Editing a minibinder against an esterase

This esterase site poses a mixed chemical problem. Aromatic rings and methionines, which favor burial, lie among charged side chains and loop backbone, which need polar partners if they give up water. A binder has to accommodate both, and here the candidate is a helical minibinder of 77 residues.

The target sequence: MEKKEIQINNRCCRVYGRGNAKYVLVQPVDEHDLEALDGEVDRIVEAVGNHFLLVAYPIEEWMTELSPWSAPPVFGRQPFGDGAANTLRTLTEKVIPTLQQQFMLDVSPLYIIGGYSLAGLFALWVGYESKLFQAVVAASPSVWFLQWMDFAESHMSNAKAVYLSLGDREEHTRNRQMALVGDCIRRQYELYQRQTGLSSILEWNSGNHFQQSGERTAKGFIWALKRLSAAQG

The starting binder: RRRRMRRFFERLKDLQDNDDDDDEFNRIFSDLFDYLRDNDDFFSSSPGYAFRFMQRATYLYSDGDMEALEEYLERFD

The predicted pose of the binder on its target:
Amino acid sequence: MEKKEIQINNRCCRVYGRGNAKYVLVQPVDEHDLEALDGEVDRIVEAVGNHFLLVAYPIEEWMTELSPWSAPPVFGRQPFGDGAANTLRTLTEKVIPTLQQQFMLDVSPLYIIGGYSLAGLFALWVGYESKLFQAVVAASPSVWFLQWMDFAESHMSNAKAVYLSLGDREEHTRNRQMALVGDCIRRQYELYQRQTGLSSILEWNSGNHFQQSGERTAKGFIWALKRLSAAQG
Amino acid sequence: RRRRMRRFFERLKDLQDNDDDDDEFNRIFSDLFDYLRDNDDFFSSSPGYAFRFMQRATYLYSDGDMEALEEYLERFD
């Protein structure tokens, strides 16, 4: 699949694909995610073909730009900020319009937001806060985030499809907050299952948080693309 | 720096043997994070890397892979 780099919002965004894409995949990434991204995209192409555009939006302040609200530190004195709304605004007002223009998206493509870890949490949150994205891909999402489950219990997602996955060793940790992740994701899945008109899945992967994150994220996008493709008839 | 990282590792080994104290676990990992933020320019300038580094160290400890944990922590030796 064709790969290029485009400057958007003074950040070097990697983009895979060509014009006439039916689907636009948006993925906030850090350096670790970027290292796995070629393999991730290859896996998606192998499974569903090349009728998509993927933009990797690089995050500079990980603990702020993906966080829905301020929260106390998990480690040391590094708190979480409240920058997710600004990031969503940047995606909708700068990133997506630039892609529409540069890739000549004459058709109304379907948008999918996805990510791994805190970027997975951000993707879930975007599903609650925006109507732009038809599907959400949350691989190993940080659903242990403080007050996240309270938020999810009191809101309805705008998405048509939500993919959740977790490594089966991720809840087996001595960190008290991160150990809640298994209970949290099962509850999250239950909430989606109660929402009429929303398709969701919870998939379990072997291992902990740090195994095959690119492949795990690819599986989510593959599921979402197949789900949206079936809906299109 | 080497002596401080060795001391963190030894605290974790002592905790592993017969200790069920999650408060001490969290204290050691928080102290390690703060130490690296204060003493390593890359760690302090790369919040995403720093957080993922600590998460990985947490899982190496929780899985009992103390040899891998020691090697991983030695990256800042």

Every structure and outcome here comes from computed models of the complex, with nothing measured. Each design edits the binder and is compared with the baseline, the best version so far.

The first design makes N26→Q and Y59→Q. Binder N26 only grazes the target, while Y59, on helix 4, hydrogen bonds to the backbone of target E170 and lies against T173, N208, H209 and F210. What happens to complex formation?

Result: It is predicted to be disfavored, so the baseline stands. Q59 bonds to the backbone of target H172 but packs only against N208. The lost ring contacts may matter in this setting, though the edits are not separated.

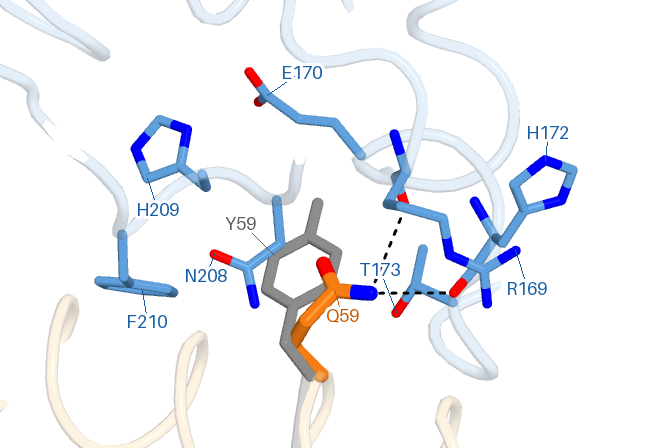
Y59→Q near target E170, H172 and N208, with the old side chain gray, the new one orange and target residues blue. Only one of the repeated predictions is pictured each time, with dashes for its possible hydrogen bonds; the text follows the consensus of the predictions, so the two can differ.

Binder F25, on helix 2, rests on target R174 and N175, and Q55, on helix 4, meets target M178 and F210. Is the binder improved by F25→E and Q55→K?

Result: It appears not; predicted binding worsens greatly, and no reliable complex emerges. Putting charges at two packing positions may cost too much in lost hydration.

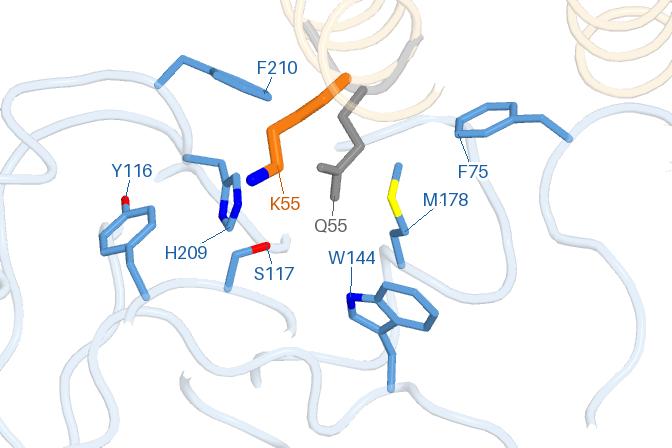
Q55→K, laid onto the earlier design's pose, near target W144, M178 and F210.

Binder D22, D34 and D63 form salt bridges with target R174, R77 and R169, respectively. How does binding shift, if at all, with D22→V, D34→N and D63→I?

Result: Predicted binding shifts far downward, and the binder cannot be placed with confidence. Removing three acidic partners for the target's arginines is a likely cause, though they need not matter equally.

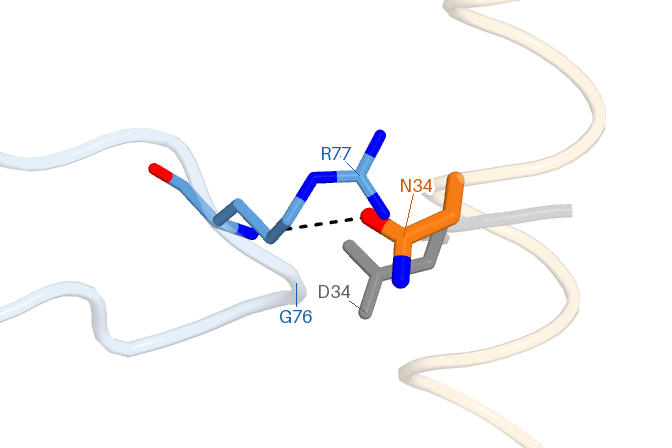
D34→N beside target G76 and R77.

On helix 4, binder M54 touches target F75, and Q55 lies against target M178 and F210. What do M54→V and Q55→F do to complex formation?

Result: It is predicted to be favored, and both edits enter the baseline. V54 keeps its contact, while F55 adds target H209 to M178 and F210. A phenyl ring plausibly suits these largely nonpolar neighbors better than an amide, but the credit belongs to the pair.

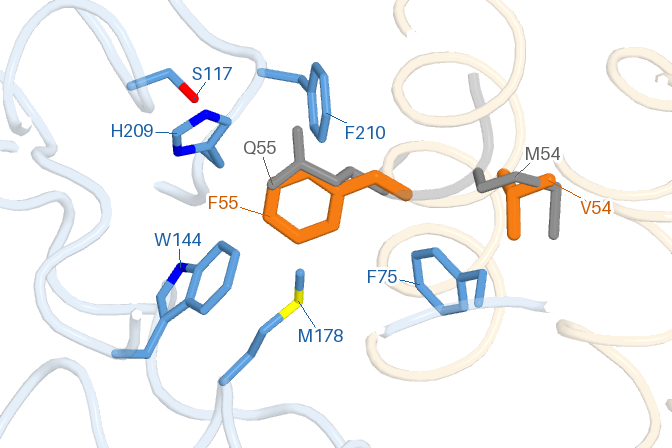
Q55→F and M54→V among target F75, M178, H209 and F210.

Binder D20, in a loop, brushes target R174, and F25 covers both that arginine and target N175. Do D20→Q and F25→S improve the binder?

Result: It appears not; modelled binding worsens. Both new residues only skim target R174, which loses hydrogen bonds to binder D19, D21 and Y61. Serine is probably too small to support the arginine's long side chain.

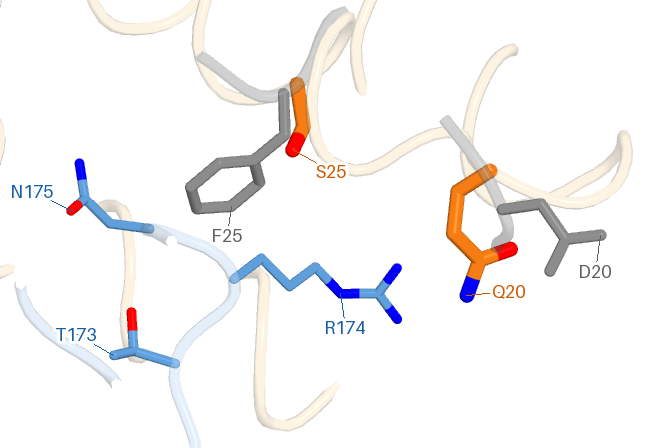
F25→S and D20→Q near target T173, R174 and N175.

Binder N26 lightly touches target R174 and N175, D34 pairs with target R77, and Y59 spans target E170, N208, H209 and F210. How does binding shift with N26→Q, D34→N and Y59→Q?

Result: It shifts upward in the prediction, and all three edits join the baseline. The longer Q26 hydrogen bonds to target N175 and the V74 backbone. N34 gives up the salt bridge but keeps its bond to the backbone of target R77. Q59 packs against target N208, H209 and F210 and bonds to the H209 backbone.

Two of these edits lost ground in the first design. The difference could come from N34, from the V54 and F55 now in place, or from both: an edit's value depends on its surroundings.

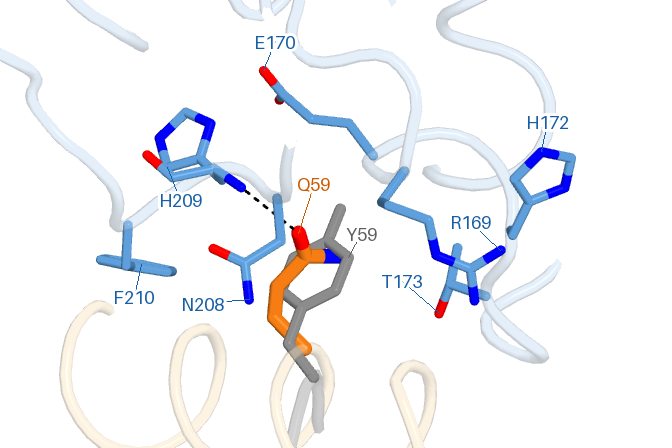
Y59→Q near target E170, N208, H209 and F210.

Binder F25 leans on target R174 and N175, while G48, on helix 4, scarcely reaches target W62 and M63. How do F25→Y and G48→N affect complex formation?

Result: It is predicted to be disfavored. Y25 adds a hydrogen bond to target T173 and N48 meets target W62, but binder Q26, R37 and Y49 each lose a hydrogen bond. The larger side chains may nudge existing partners out of alignment.

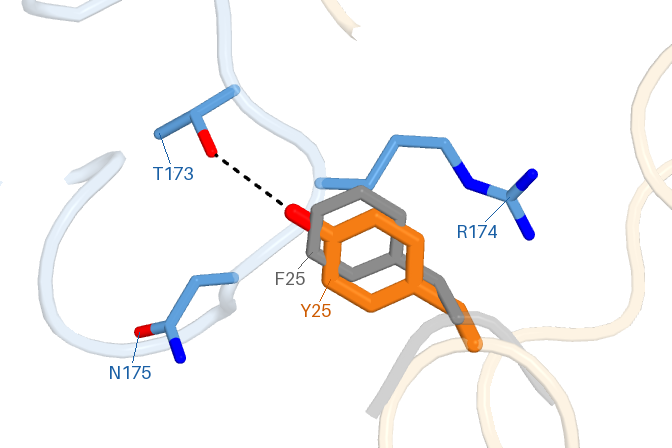
F25→Y beside target T173, R174 and N175.

The backbone of binder D21 bonds to target R174, D41 has no lasting target contact, and P47 sits against target Q78. Is the binder improved by D21→S, D41→R and P47→I?

Result: Apparently not; predicted binding weakens. S21 loses the hydrogen bond, R41 finds no steady partner, and I47 still touches target Q78. A disturbed loop around binder position 21 is one possible cause.

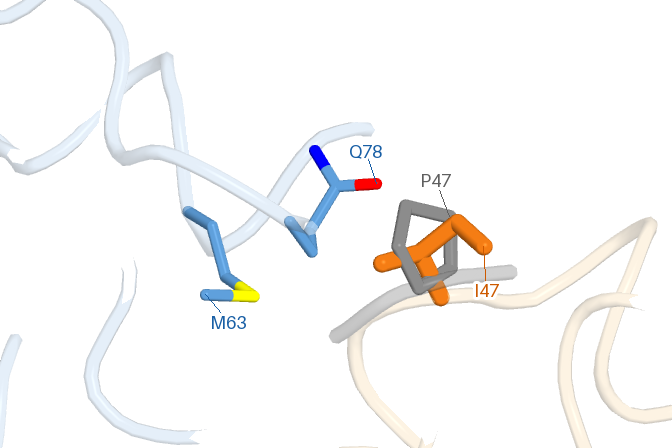
P47→I near target M63 and Q78.

On helix 4, binder R52 contacts target H32 and F210, and R56 also touches that phenylalanine. Does binding shift with R52→N and R56→E?

Result: Predicted binding hardly shifts, and the baseline is kept. N52 makes only glancing contacts, while E56 still lies against target F210. Neither positive charge seems essential.

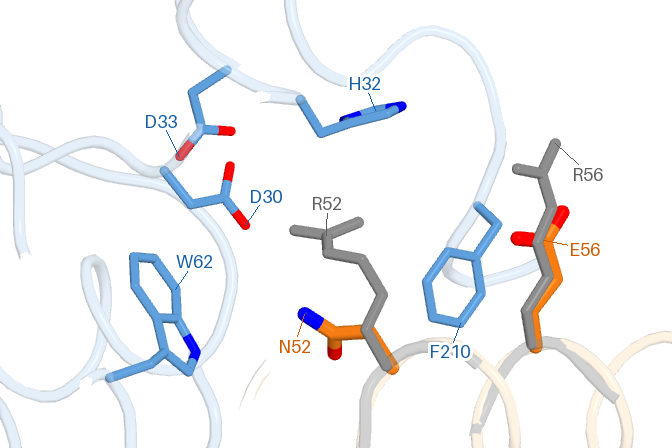
R52→N and R56→E near target D30, H32 and F210.

Binder P47 touches target Q78, while D63 pairs with target R169 and hydrogen bonds to target N208. What do P47→L and D63→Q mean for complex formation?

Result: It is predicted to be strongly disfavored, with no dependable binding arrangement. Glutamine cannot replace aspartate's charge, a plausible cause, though losing the proline may contribute.

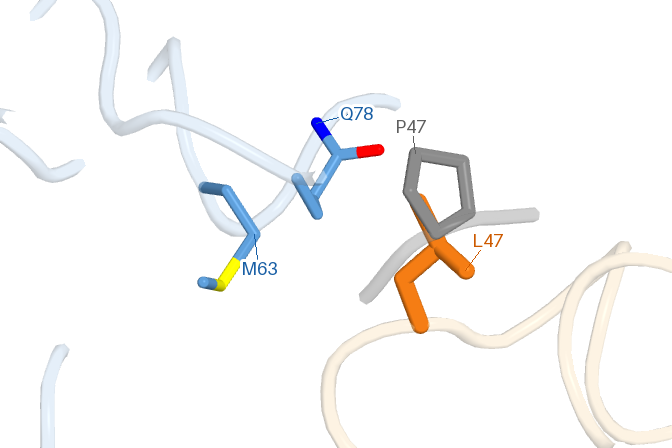
P47→L near target M63 and Q78.

Binder D22 and D23 form salt bridges with target R174 and R176, and V54 contacts target F75. Do D22→Q, D23→L and V54→P make a better binder?

Result: It appears not; computed binding is far worse. Q22 touches both arginines without pairing charges, L23 has no steady contact, and binder Q26 loses its hydrogen bonds. P54 still meets target F75, but proline lacks a backbone NH and may distort helix 4.

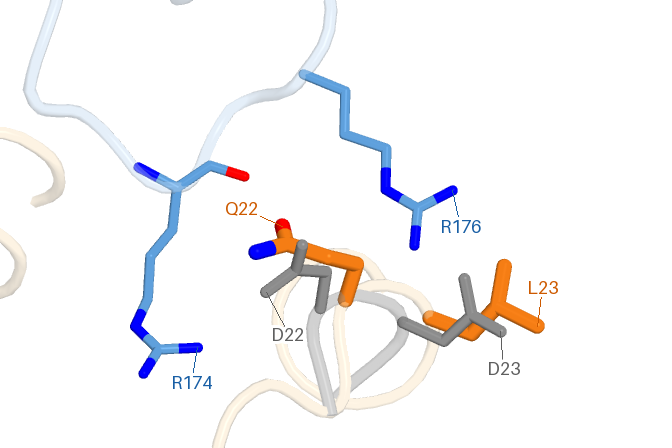
D22→Q and D23→L beside target R174 and R176.

Binder Y49 bonds to the backbone of target E31, and F51 nestles among target M63, V74, F75, F80, W144 and M178. How does binding respond to Y49→R and F51→V?

Result: It shifts sharply downward in the model. R49 gains a salt bridge with target E31, but V51 reaches only target M63 and Q78. Valine probably leaves the hydrophobic pocket underfilled, a loss the new charge pair cannot repay.

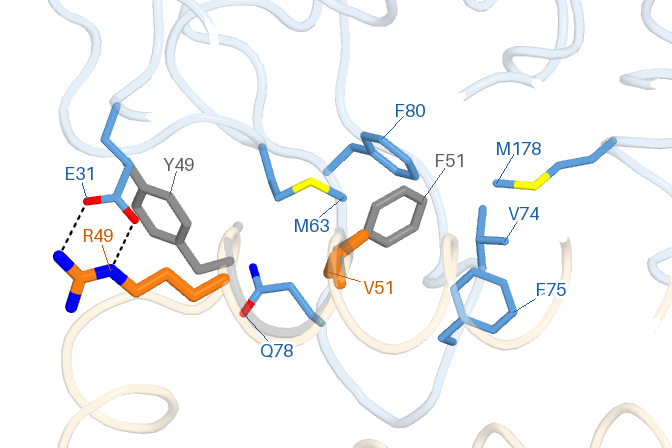
F51→V and Y49→R with target E31, M63, F75 and F80.

Binder F29 lies on target F75, R37 hydrogen bonds to target Q78, and R56 touches target F210. How does complex formation fare with F29→Y, R37→Y and R56→K?

Result: It is predicted to be strongly disfavored. No trustworthy placement emerges, so contacts cannot explain the drop. Since position 56 tolerated glutamate earlier, suspicion leans toward the helix 2 edits at 29 and 37.

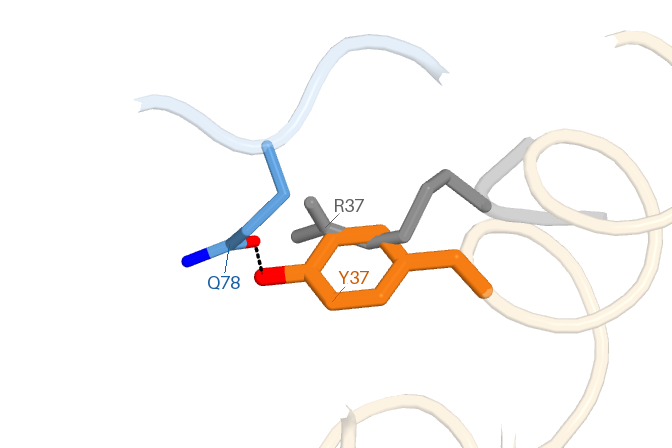
R37→Y beside target Q78.

Binder F55 sits among target M178, H209 and F210, the last of which also touches binder R56. Is the binder improved by F55→W and R56→E?

Result: It appears not; predicted binding is about the same, and neither edit is kept. W55 additionally reaches target W144, and E56 retains its contact. The site seems to have room for a larger ring without clearly rewarding it.

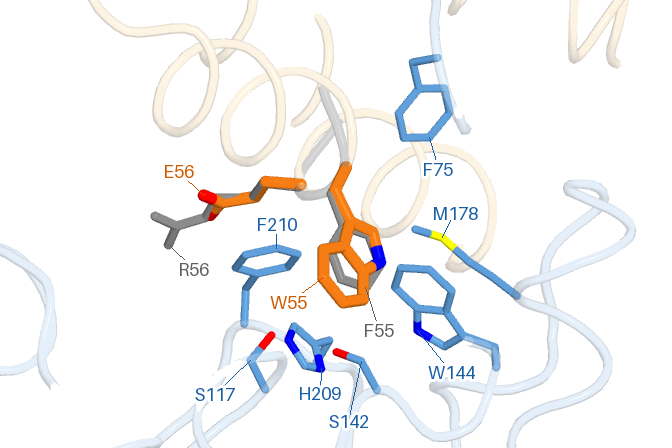
F55→W and R56→E among target W144, M178, H209 and F210.

Binder F25 rests on target R174 and N175, while S30 and Q59 bond to the backbones of target G76 and H209, respectively. Which way, if either, does binding shift with F25→Y, S30→T and Q59→M?

Result: Predicted binding shifts downward. T30 and M59 stay in contact but lose those hydrogen bonds. Y25 again bonds to target T173, and binder Q26 again loses its bond to target N175. Packing alone seems a poor substitute for these polar links.

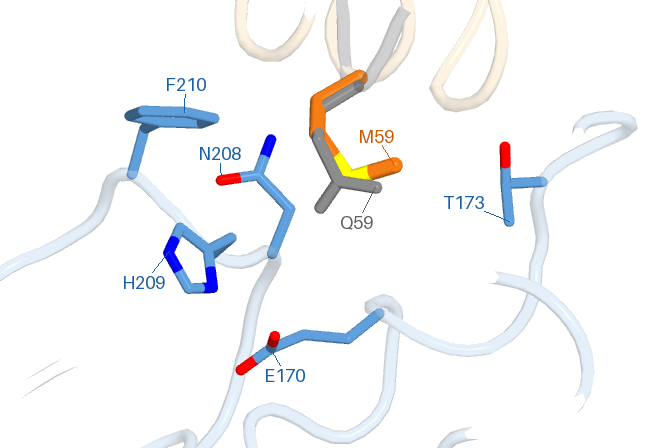
Q59→M near target N208, H209 and F210.

Binder D21 bonds through its backbone to target R174, and D63 engages target R169 and N208. What is the effect of D21→N and D63→Y on complex formation?

Result: It is predicted to be strongly disfavored, leaving the binder's position uncertain. Isoleucine, glutamine and tyrosine at binder position 63 all accompany this outcome, which suggests the aspartate matters, although it is never edited alone.

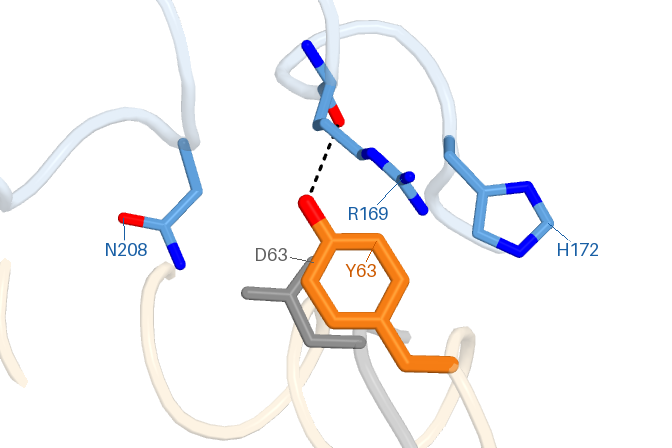
D63→Y near target R169, H172 and N208.

Binder F25 contacts target R174 and N175, and S30 bonds to the backbone of target G76. Do F25→V and S30→N improve the binder?

Result: It appears not; modelled binding barely changes, so the baseline stays. V25 still packs against target R174, while N30 keeps the hydrogen bond and adds packing with target F75 and G76. A smaller nonpolar residue may suffice at 25, or N30 may offset a loss there.

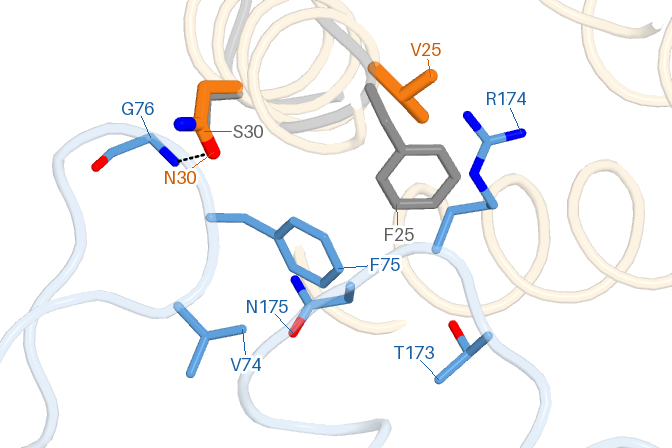
S30→N and F25→V near target F75, G76, R174 and N175.

The best design overall is the sixth, carrying N26→Q, D34→N, M54→V, Q55→F and Y59→Q. Its interface is modelled with confidence, and its predicted binding is far better than that of the starting binder.

Its sequence: RRRRMRRFFERLKDLQDNDDDDDEFQRIFSDLFNYLRDNDDFFSSSPGYAFRFVFRATQLYSDGDMEALEEYLERFD

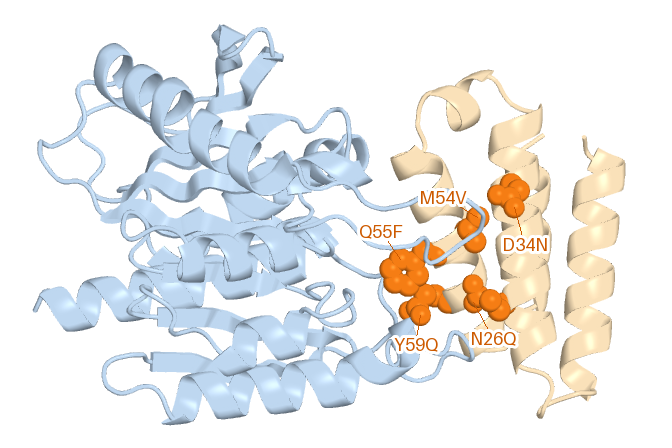
The final complex, with the target pale blue, the binder pale orange and side chains that differ from the start as orange spheres.

For this target, the predictions favor a nonpolar center. Binder F51 fills the pocket lined by target M63, F75, F80 and W144, an aromatic ring at binder 55 meets target M178, H209 and F210, and binder F29, F33 and V54 gather around target F75. At binder 25, they favor a nonpolar side chain against target R174.

Around that center, they favor acids facing arginines, with binder D22, D23 and D63 opposite target R174, R176 and R169. Neutral polar groups at binder 26, 30, 34 and 59 suit the target's loop backbone, provided the surrounding residues let their hydrogen bonds form. Binder positions 52 and 56 look more forgiving.

Because the edits come in groups, the cautions are inferences. The predictions argue against shrinking binder F51, removing the charge at 63 or at 22 and 23, placing proline in the middle of helix 4, or putting serine, glutamate or tyrosine at 25. They also suggest judging any new contact together with what it displaces elsewhere.